The target is an alpha/beta hydrolase family protein from Leptospira interrogans.

Target sequence: MVITEQKFVSQTANLGPNVFLTTFSYENSSHPPILLIDPVFINKKALYLGSKSGLIGVLNGNGFSVWLLHFEDYKSVNLREVGENLIPEVIAKIQKVTGKKEIFLGGVSLGGQAILNSLKAKKVPDVSKAFF

Starting nanobody, numbered sequentially along the chain: QVQLVESGGGSVQAGGSLRLSCAASGSKYRLNQMAWFRQAPGKGREGVAVISQGIYYADAVKGRFTISQDNAKNTLYLQMNSLKPEDTAMYYCAALLIPTPPGQRGKAEVYDYWGQGTQVTVSS

This is the structural model for those sequences.
């Protein structure tokens, strides 16, 4: 049996002065994409990006495309604005570029509160799973 | 209200050159993938060249066309050399806020923003 290595693409989009979206996408992933929100990602790169034991590496190793929403200065983050407006807009763009309707949300720390704000506003109808 | 405006189209004889420009304005966020598409009469839009973190070309234009951009001026370019009659088409600038996965970078349906197009006509 020949196991074909899946090709990762890592890219960072600057969505605003303090808002970044870093992608770790698989070509041909069959799974719903995962949107992670972590306001302090820049200080935790080793935790996320360690080859086999980092969160991104584990998710990618299980065939998930991962999209990480993060911020340069988490102290200036408006969690209501992020949850009610930014997250829904980012989800819509992920759905468009992946062709997937279903999406999973994951939050760390303040990212979890932002996700709860999105769910309360009912602006993310295609989220099938959320985790914290 | 992102606006993309192409210029530089025109008529040339086969073997000639043209340089297309696309001025981007009105984006609240940085445009993180840009592309040139073209549409010949009776055909669909096809990807010509894409720039994001890498540069990619359709096979038909490799070695003849060069995509580039000037981030300071928010301007995308397409240098077209050794033009052939089959390059005759309406050329469109397109942009994305979020880069695509590799298999989708040439697909017109995933691009958010489009220009009005500039005509390129190459005569025999």

All structures and binding effects described here were inferred by computation, and none was observed in an experiment.

The first design carried Tyr111Arg in the binder's CDR3 and was less likely to bind, by the model, than the starting nanobody. The mutation exchanged an aromatic ring for a flexible, positively charged side chain. Neither sequence could be placed reliably on the target, so no contact explained the difference, and the starting nanobody remained the baseline.

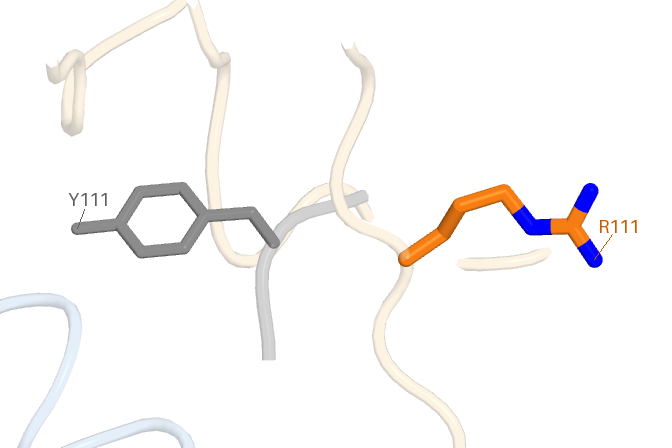
Tyr111Arg, with the old binder laid onto the new pose and no target residue near enough to draw; close-ups show old side chains in gray, new ones in orange and target residues in blue. Throughout, dashed lines are the polar contacts of just the one model drawn; the text follows the consensus of the predictions, so the two can differ.

With Asn32Met/Thr100Gln, predicted binding was weaker. A small amide in CDR1 became a longer hydrophobic chain, and a hydroxyl-bearing residue in CDR3 became an amide. The binding geometry was again uncertain, leaving the cause unknown, and both mutations were dropped.

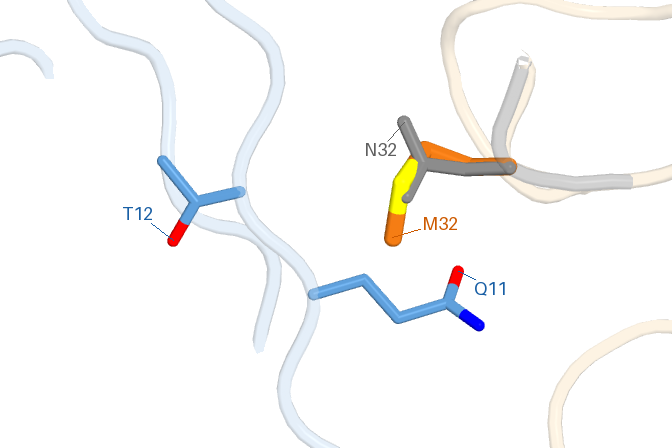
Asn32Met with target Gln11 and Thr12, the old binder laid onto the new pose.

Arg30Trp/Leu96Asp/Thr100Ser/Gly103Trp improved the modelled interface greatly and became the baseline. The nanobody now took up a defined position. In CDR1, Trp30 lay against target Asn14, Leu15, Gly16 and Pro17, and its backbone hydrogen-bonded to that of Leu15. In CDR3, Asp96 formed a salt bridge with Lys93 on a target helix, Ser100 only grazed target Gln11 and Lys93, and Trp103 covered target Val9, Ser25, Tyr26 and Glu27. Broad indole rings and a complementary charge plausibly anchored the loops, although this design alone could not divide the credit.

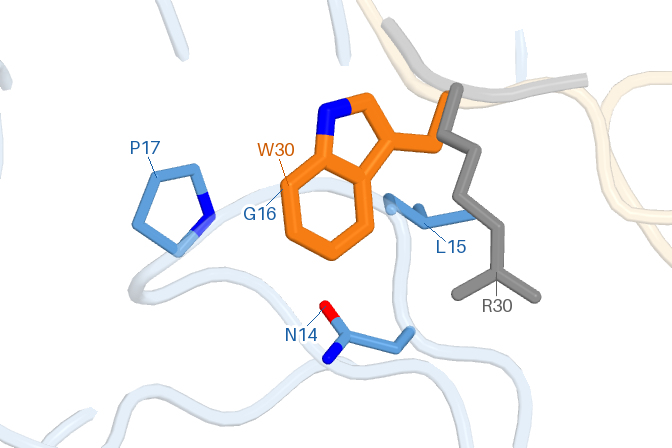
Arg30Trp with target Asn14, Leu15, Gly16 and Pro17, the old binder laid onto the new pose.

The Tyr29Phe/Pro99Arg design was expected to be a much weaker binder. In the baseline, Tyr29 of CDR1 rested on target Leu15 and Leu86 and hydrogen-bonded to Glu81, while Pro99 of CDR3 met target Ala13. Phenylalanine lacks the hydroxyl for that bond, and arginine brings bulk and charge while removing proline's restraint on the loop. Either could explain why the nanobody no longer had a defined position.

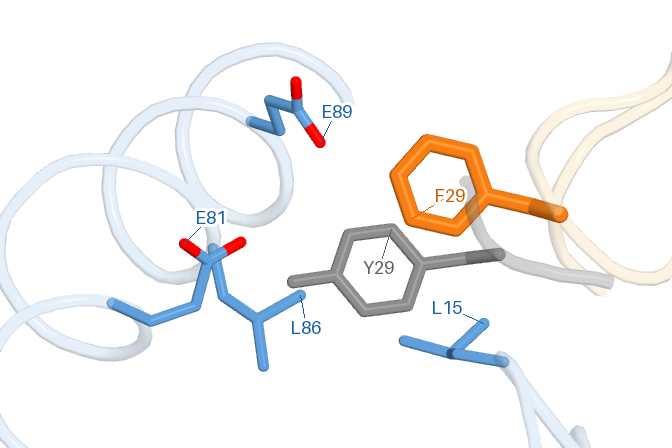
Tyr29Phe with target Leu15, Glu81, Leu86 and Glu89.

Predicted binding was also far weaker with Tyr29Met/Asn32Asp/Ile98Leu/Tyr113His. Besides Tyr29, this altered CDR1's Asn32, which had touched target Ala13 and hydrogen-bonded to the backbone of Asn14. In CDR3, Ile98 had nestled among target Leu21, Trp67, Val90 and Lys93, and Tyr113 had hydrogen-bonded to target Glu89. No dependable complex emerged. With polar partners and hydrophobic shape changed together, no single mutation could be blamed.

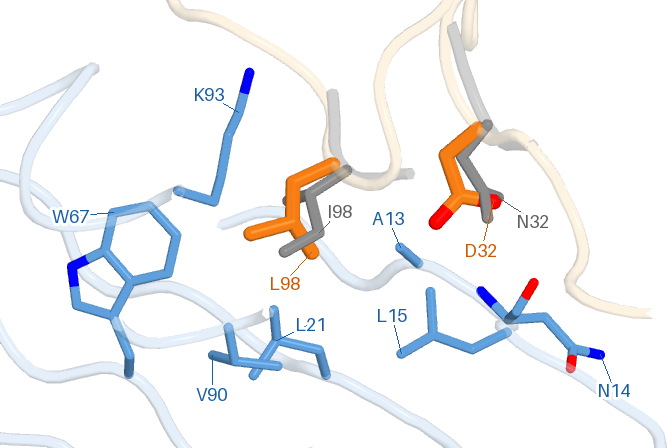
Ile98Leu and Asn32Asp laid onto the earlier pose, with target Ala13, Asn14, Leu21, Trp67, Val90 and Lys93.

Tyr29Asn, made alone, caused the modelled interface to deteriorate. Asn29 kept no consistent contact with the target. The binder also lost Lys28's salt bridge to target Glu81, Trp30's backbone bond to target Leu15 and Asp96's packing against target Lys93. Asparagine can form hydrogen bonds, but it probably lacked the reach and nonpolar surface with which tyrosine supported this region. The baseline kept Tyr29.

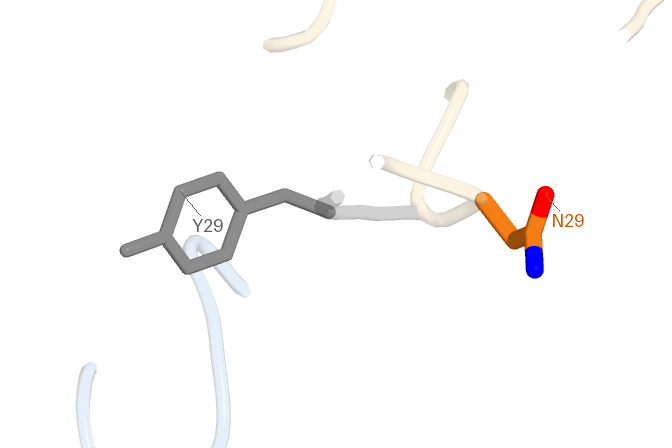
Tyr29Asn, the old binder laid onto the new pose, with no target residue near enough to draw.

Trp103Leu made the nanobody much less likely to bind, by the model. Tryptophan had spanned target Val9, Ser25, Tyr26 and Glu27, whereas with leucine the whole placement became uncertain. Hydrophobicity alone was evidently insufficient, which suggested that this strand surface and the adjoining loop suited a wide, flat ring.

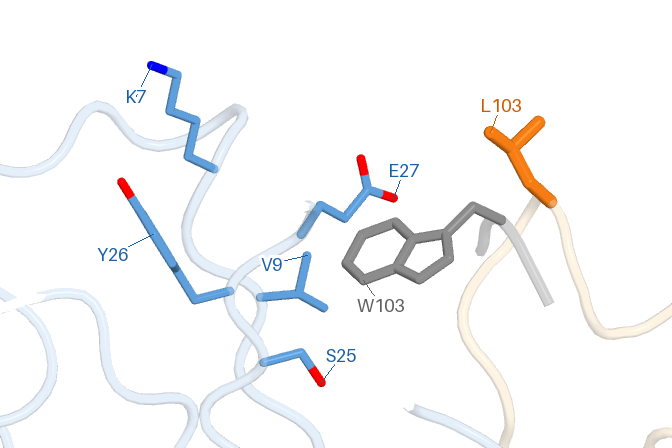
Trp103Leu with target Lys7, Val9, Ser25, Tyr26 and Glu27.

For Leu97Val/Pro102Asp/Trp103Leu/Tyr111Phe, all in CDR3, predicted binding was weaker than the baseline's. Val97 kept Leu97's contact with target Glu89 but did not reach Leu15. Asp102 gave up proline's contact with target Val9 and merely brushed Gln11, and Leu103 scarcely met target Glu27. Binder Asn32 also left target Ala13.

There were gains: the backbone of Phe111 hydrogen-bonded to target Lys96, which tyrosine had only skimmed, while binder Ile98 reached target Glu89 and, like Ser100, hydrogen-bonded to target Lys93. These may have softened the effect of Trp103Leu, but apparently did not replace the lost nonpolar contact. None of the mutations was kept.

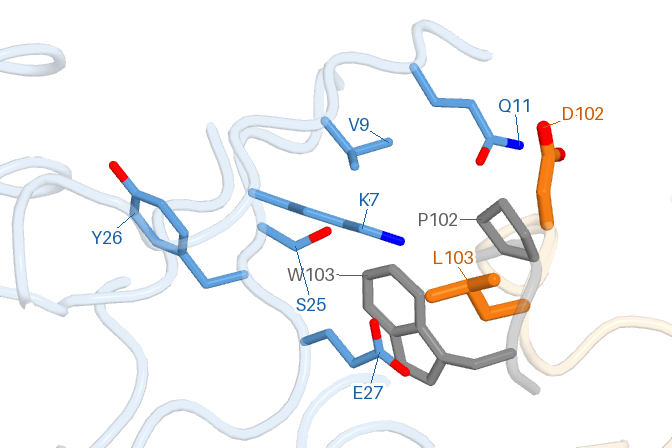
Trp103Leu and Pro102Asp with target Val9, Gln11, Ser25, Tyr26 and Glu27.

The modelled interface deteriorated sharply with Leu97Tyr/Ile98Phe/Pro99Asp/Tyr113Leu, and the nanobody could not be positioned with any certainty. Larger rings at 97 and 98 may have crowded the surface around target Leu15, Leu21 and Val90. Aspartate also put a charge where proline had met target Ala13, and Leu113 could not repeat tyrosine's hydrogen bond to target Glu89. These possible costs could not be separated.

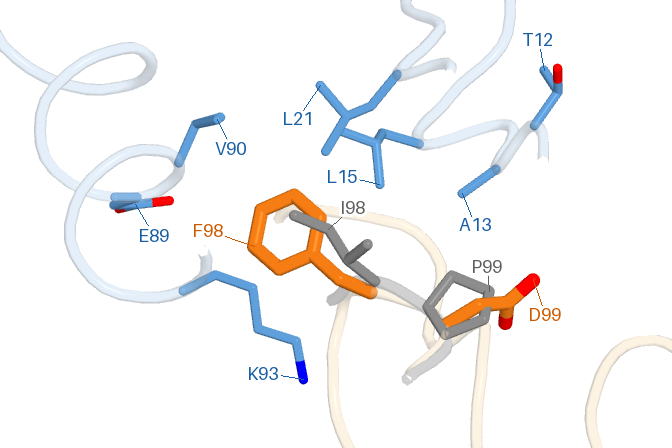
Ile98Phe and Pro99Asp with target Ala13, Leu15, Leu21, Val90 and Lys93.

Trp103Gly restored the starting residue, and the design was expected to be a far weaker binder. With no side chain to cover target Val9 and Ser25 through Glu27, the defined complex was lost. This isolated one of the earlier group of mutations: Trp30, Asp96 and Ser100 did not hold the modelled arrangement without Trp103.

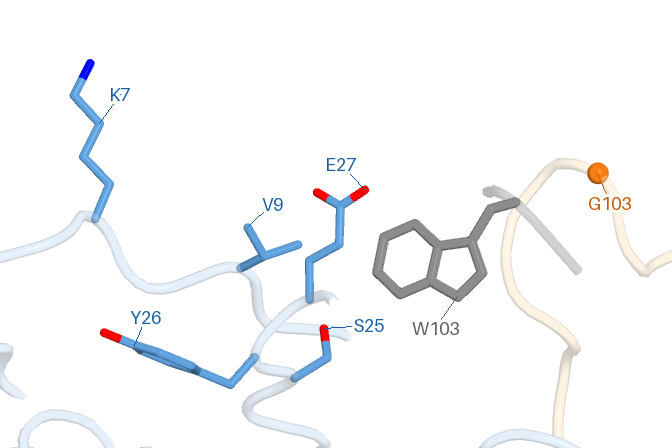
Trp103Gly with target Lys7, Val9, Ser25, Tyr26 and Glu27.

Ile98Val left predicted binding essentially unchanged. The shorter side chain kept target Leu21 and Lys93, lost Trp67 and Val90, and picked up Ala13, while the backbone of binder Tyr111 gained a hydrogen bond to target Lys96. The site appeared to tolerate a slightly smaller residue with the same branching and hydrophobic character. Ile98 stayed in the baseline.

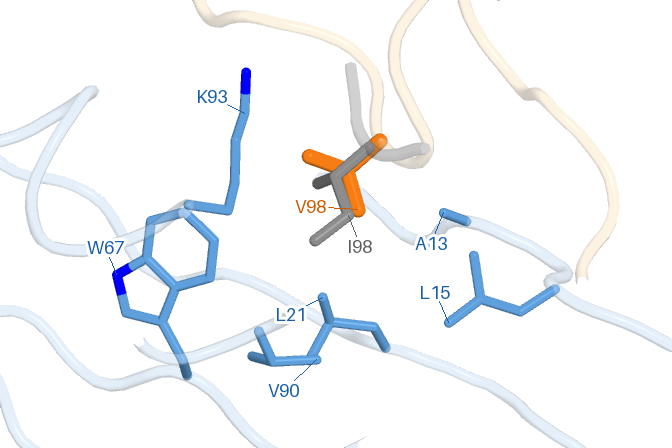
Ile98Val with target Ala13, Leu21, Trp67, Val90 and Lys93.

With Asp112Glu in CDR3, the nanobody was more likely to bind, by the model. The local contacts did not explain this, since aspartate's salt bridge to target Lys96 disappeared and the longer glutamate sat near the like charge of target Glu89. Elsewhere, however, binder Tyr29 gained packing against target Val19 and Glu81, and binder Ser100 hydrogen-bonded to target Lys93. A small shift in overall fit may have outweighed the local cost. This design became the baseline.

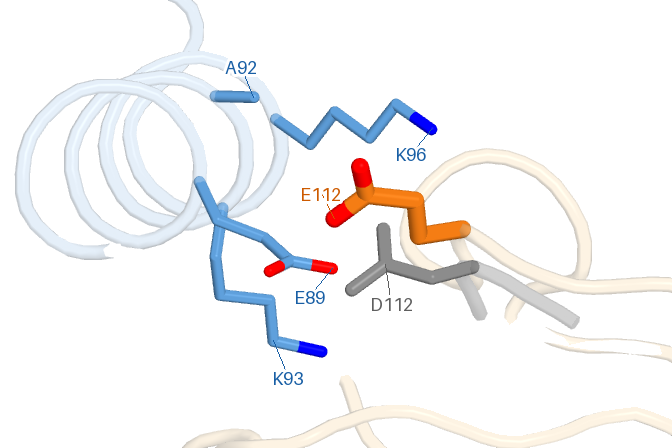
Asp112Glu with target Glu89, Ala92, Lys93 and Lys96.

Asn32Val/Ile98Gln gave much weaker predicted binding and no trustworthy placement. Valine's side chain could not take over asparagine's hydrogen bond to the backbone of target Asn14. Glutamine brought a polar amide to the largely nonpolar site that isoleucine had occupied among target Leu21, Val90 and Lys93. Either mismatch may have been responsible, and the baseline stood.

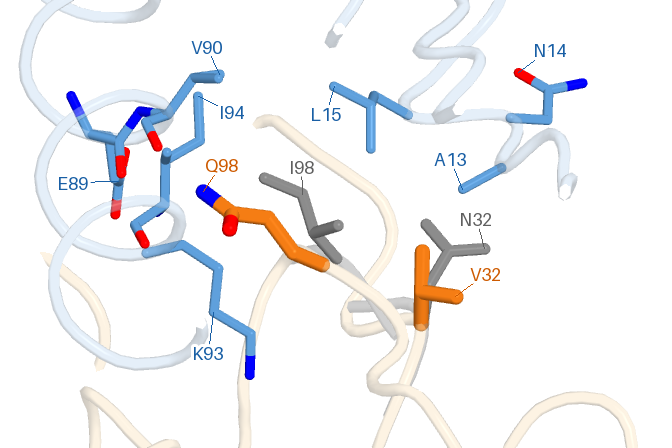
Ile98Gln and Asn32Val laid onto the earlier pose, with target Ala13, Asn14, Val90 and Lys93.

The modelled interface improved with Gln104Asn/Glu112Ala in CDR3, and both mutations were carried forward. Asn104 still lay against target Val97, though without glutamine's hydrogen bond to its backbone. Ala112 made only light contact with target Lys96, and binder Tyr111 lost its backbone bond to that lysine. Removing the negative charge beside target Glu89 was a plausible source of the gain, but neither mutation was tested alone.

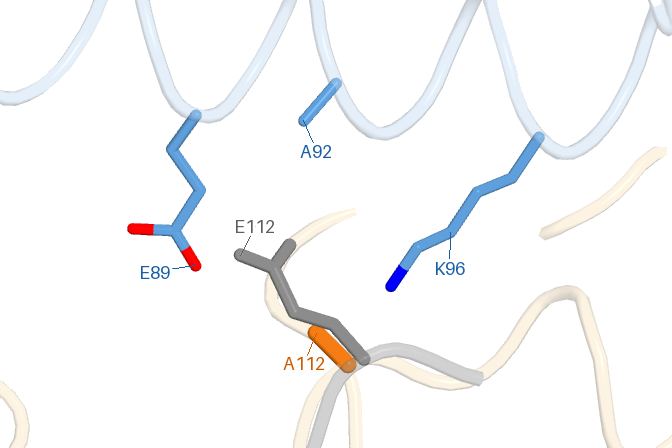
Glu112Ala with target Glu89, Ala92 and Lys96.

Ile98His/Asn104Tyr/Arg105Leu/Tyr113Leu was expected to be a much weaker binder. His98 kept target Leu21 and the backbone bond to Lys93, exchanged Val90 for Ala13 and Thr23, and hydrogen-bonded to the Leu21 backbone. Tyr104 stayed on target Val97. Leu105 lost arginine's faint contact with target Gln11, and Leu113 lost tyrosine's packing and hydrogen bond with target Glu89. New contacts from binder Lys28, Tyr29 and Ser100, to target Glu81, Glu89 and Gln11 respectively, did not compensate. The loosened hold on the helix at Glu89 and Val90 may have mattered more.

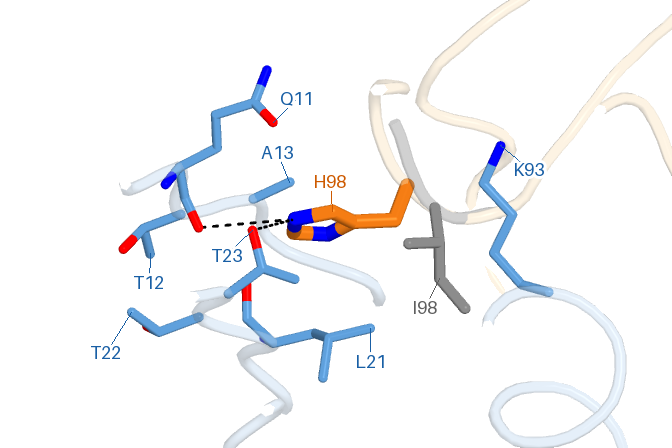
Ile98His with target Ala13, Leu21, Thr23 and Lys93.

The best design overall differed from the start by Arg30Trp/Leu96Asp/Thr100Ser/Gly103Trp/Gln104Asn/Asp112Ala. It was far more likely to bind, by the model, and its interface was predicted with confidence.

Final sequence: QVQLVESGGGSVQAGGSLRLSCAASGSKYWLNQMAWFRQAPGKGREGVAVISQGIYYADAVKGRFTISQDNAKNTLYLQMNSLKPEDTAMYYCAADLIPSPPWNRGKAEVYAYWGQGTQVTVSS

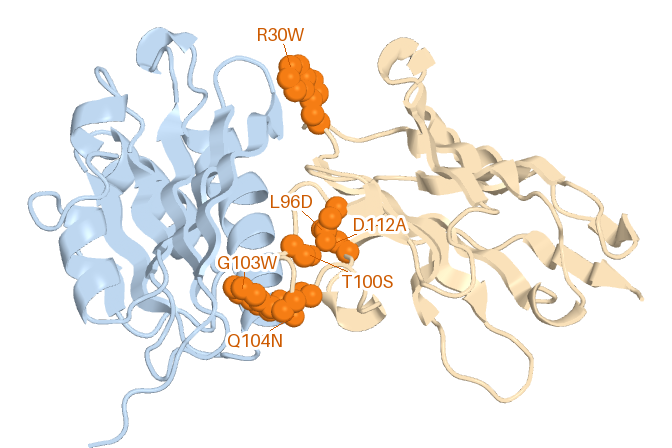
The final complex, with the target in pale blue, the binder in pale orange and side chains that differ from the start as orange spheres.

Against this target, the predictions favored aromatic anchors in both CDR1 and CDR3. The clearest preference was for binder Trp103, spread over target Lys7 to Val9 and Ser25 to Glu27. Binder Tyr29 combined a ring against target Leu15, Val19 and Leu86 with a hydrogen bond to Glu81, and binder Trp30 covered target Asn14 to Pro17. A branched aliphatic residue, isoleucine or valine, suited binder position 98 beside target Leu21.

The favored design also paired binder Asp96 and Ser100 with target Lys93, Asn32 with the backbone of target Asn14, and Tyr113 with target Glu89, while Pro99 and Pro102 met target Ala13 and Val9. These residues were never tested singly. The models argued against smaller side chains at binder positions 29 and 103. Less firmly, because other mutations came with them, they disfavored polar or aromatic residues at 98, charges in place of those prolines, and an acid at 112 beside target Glu89.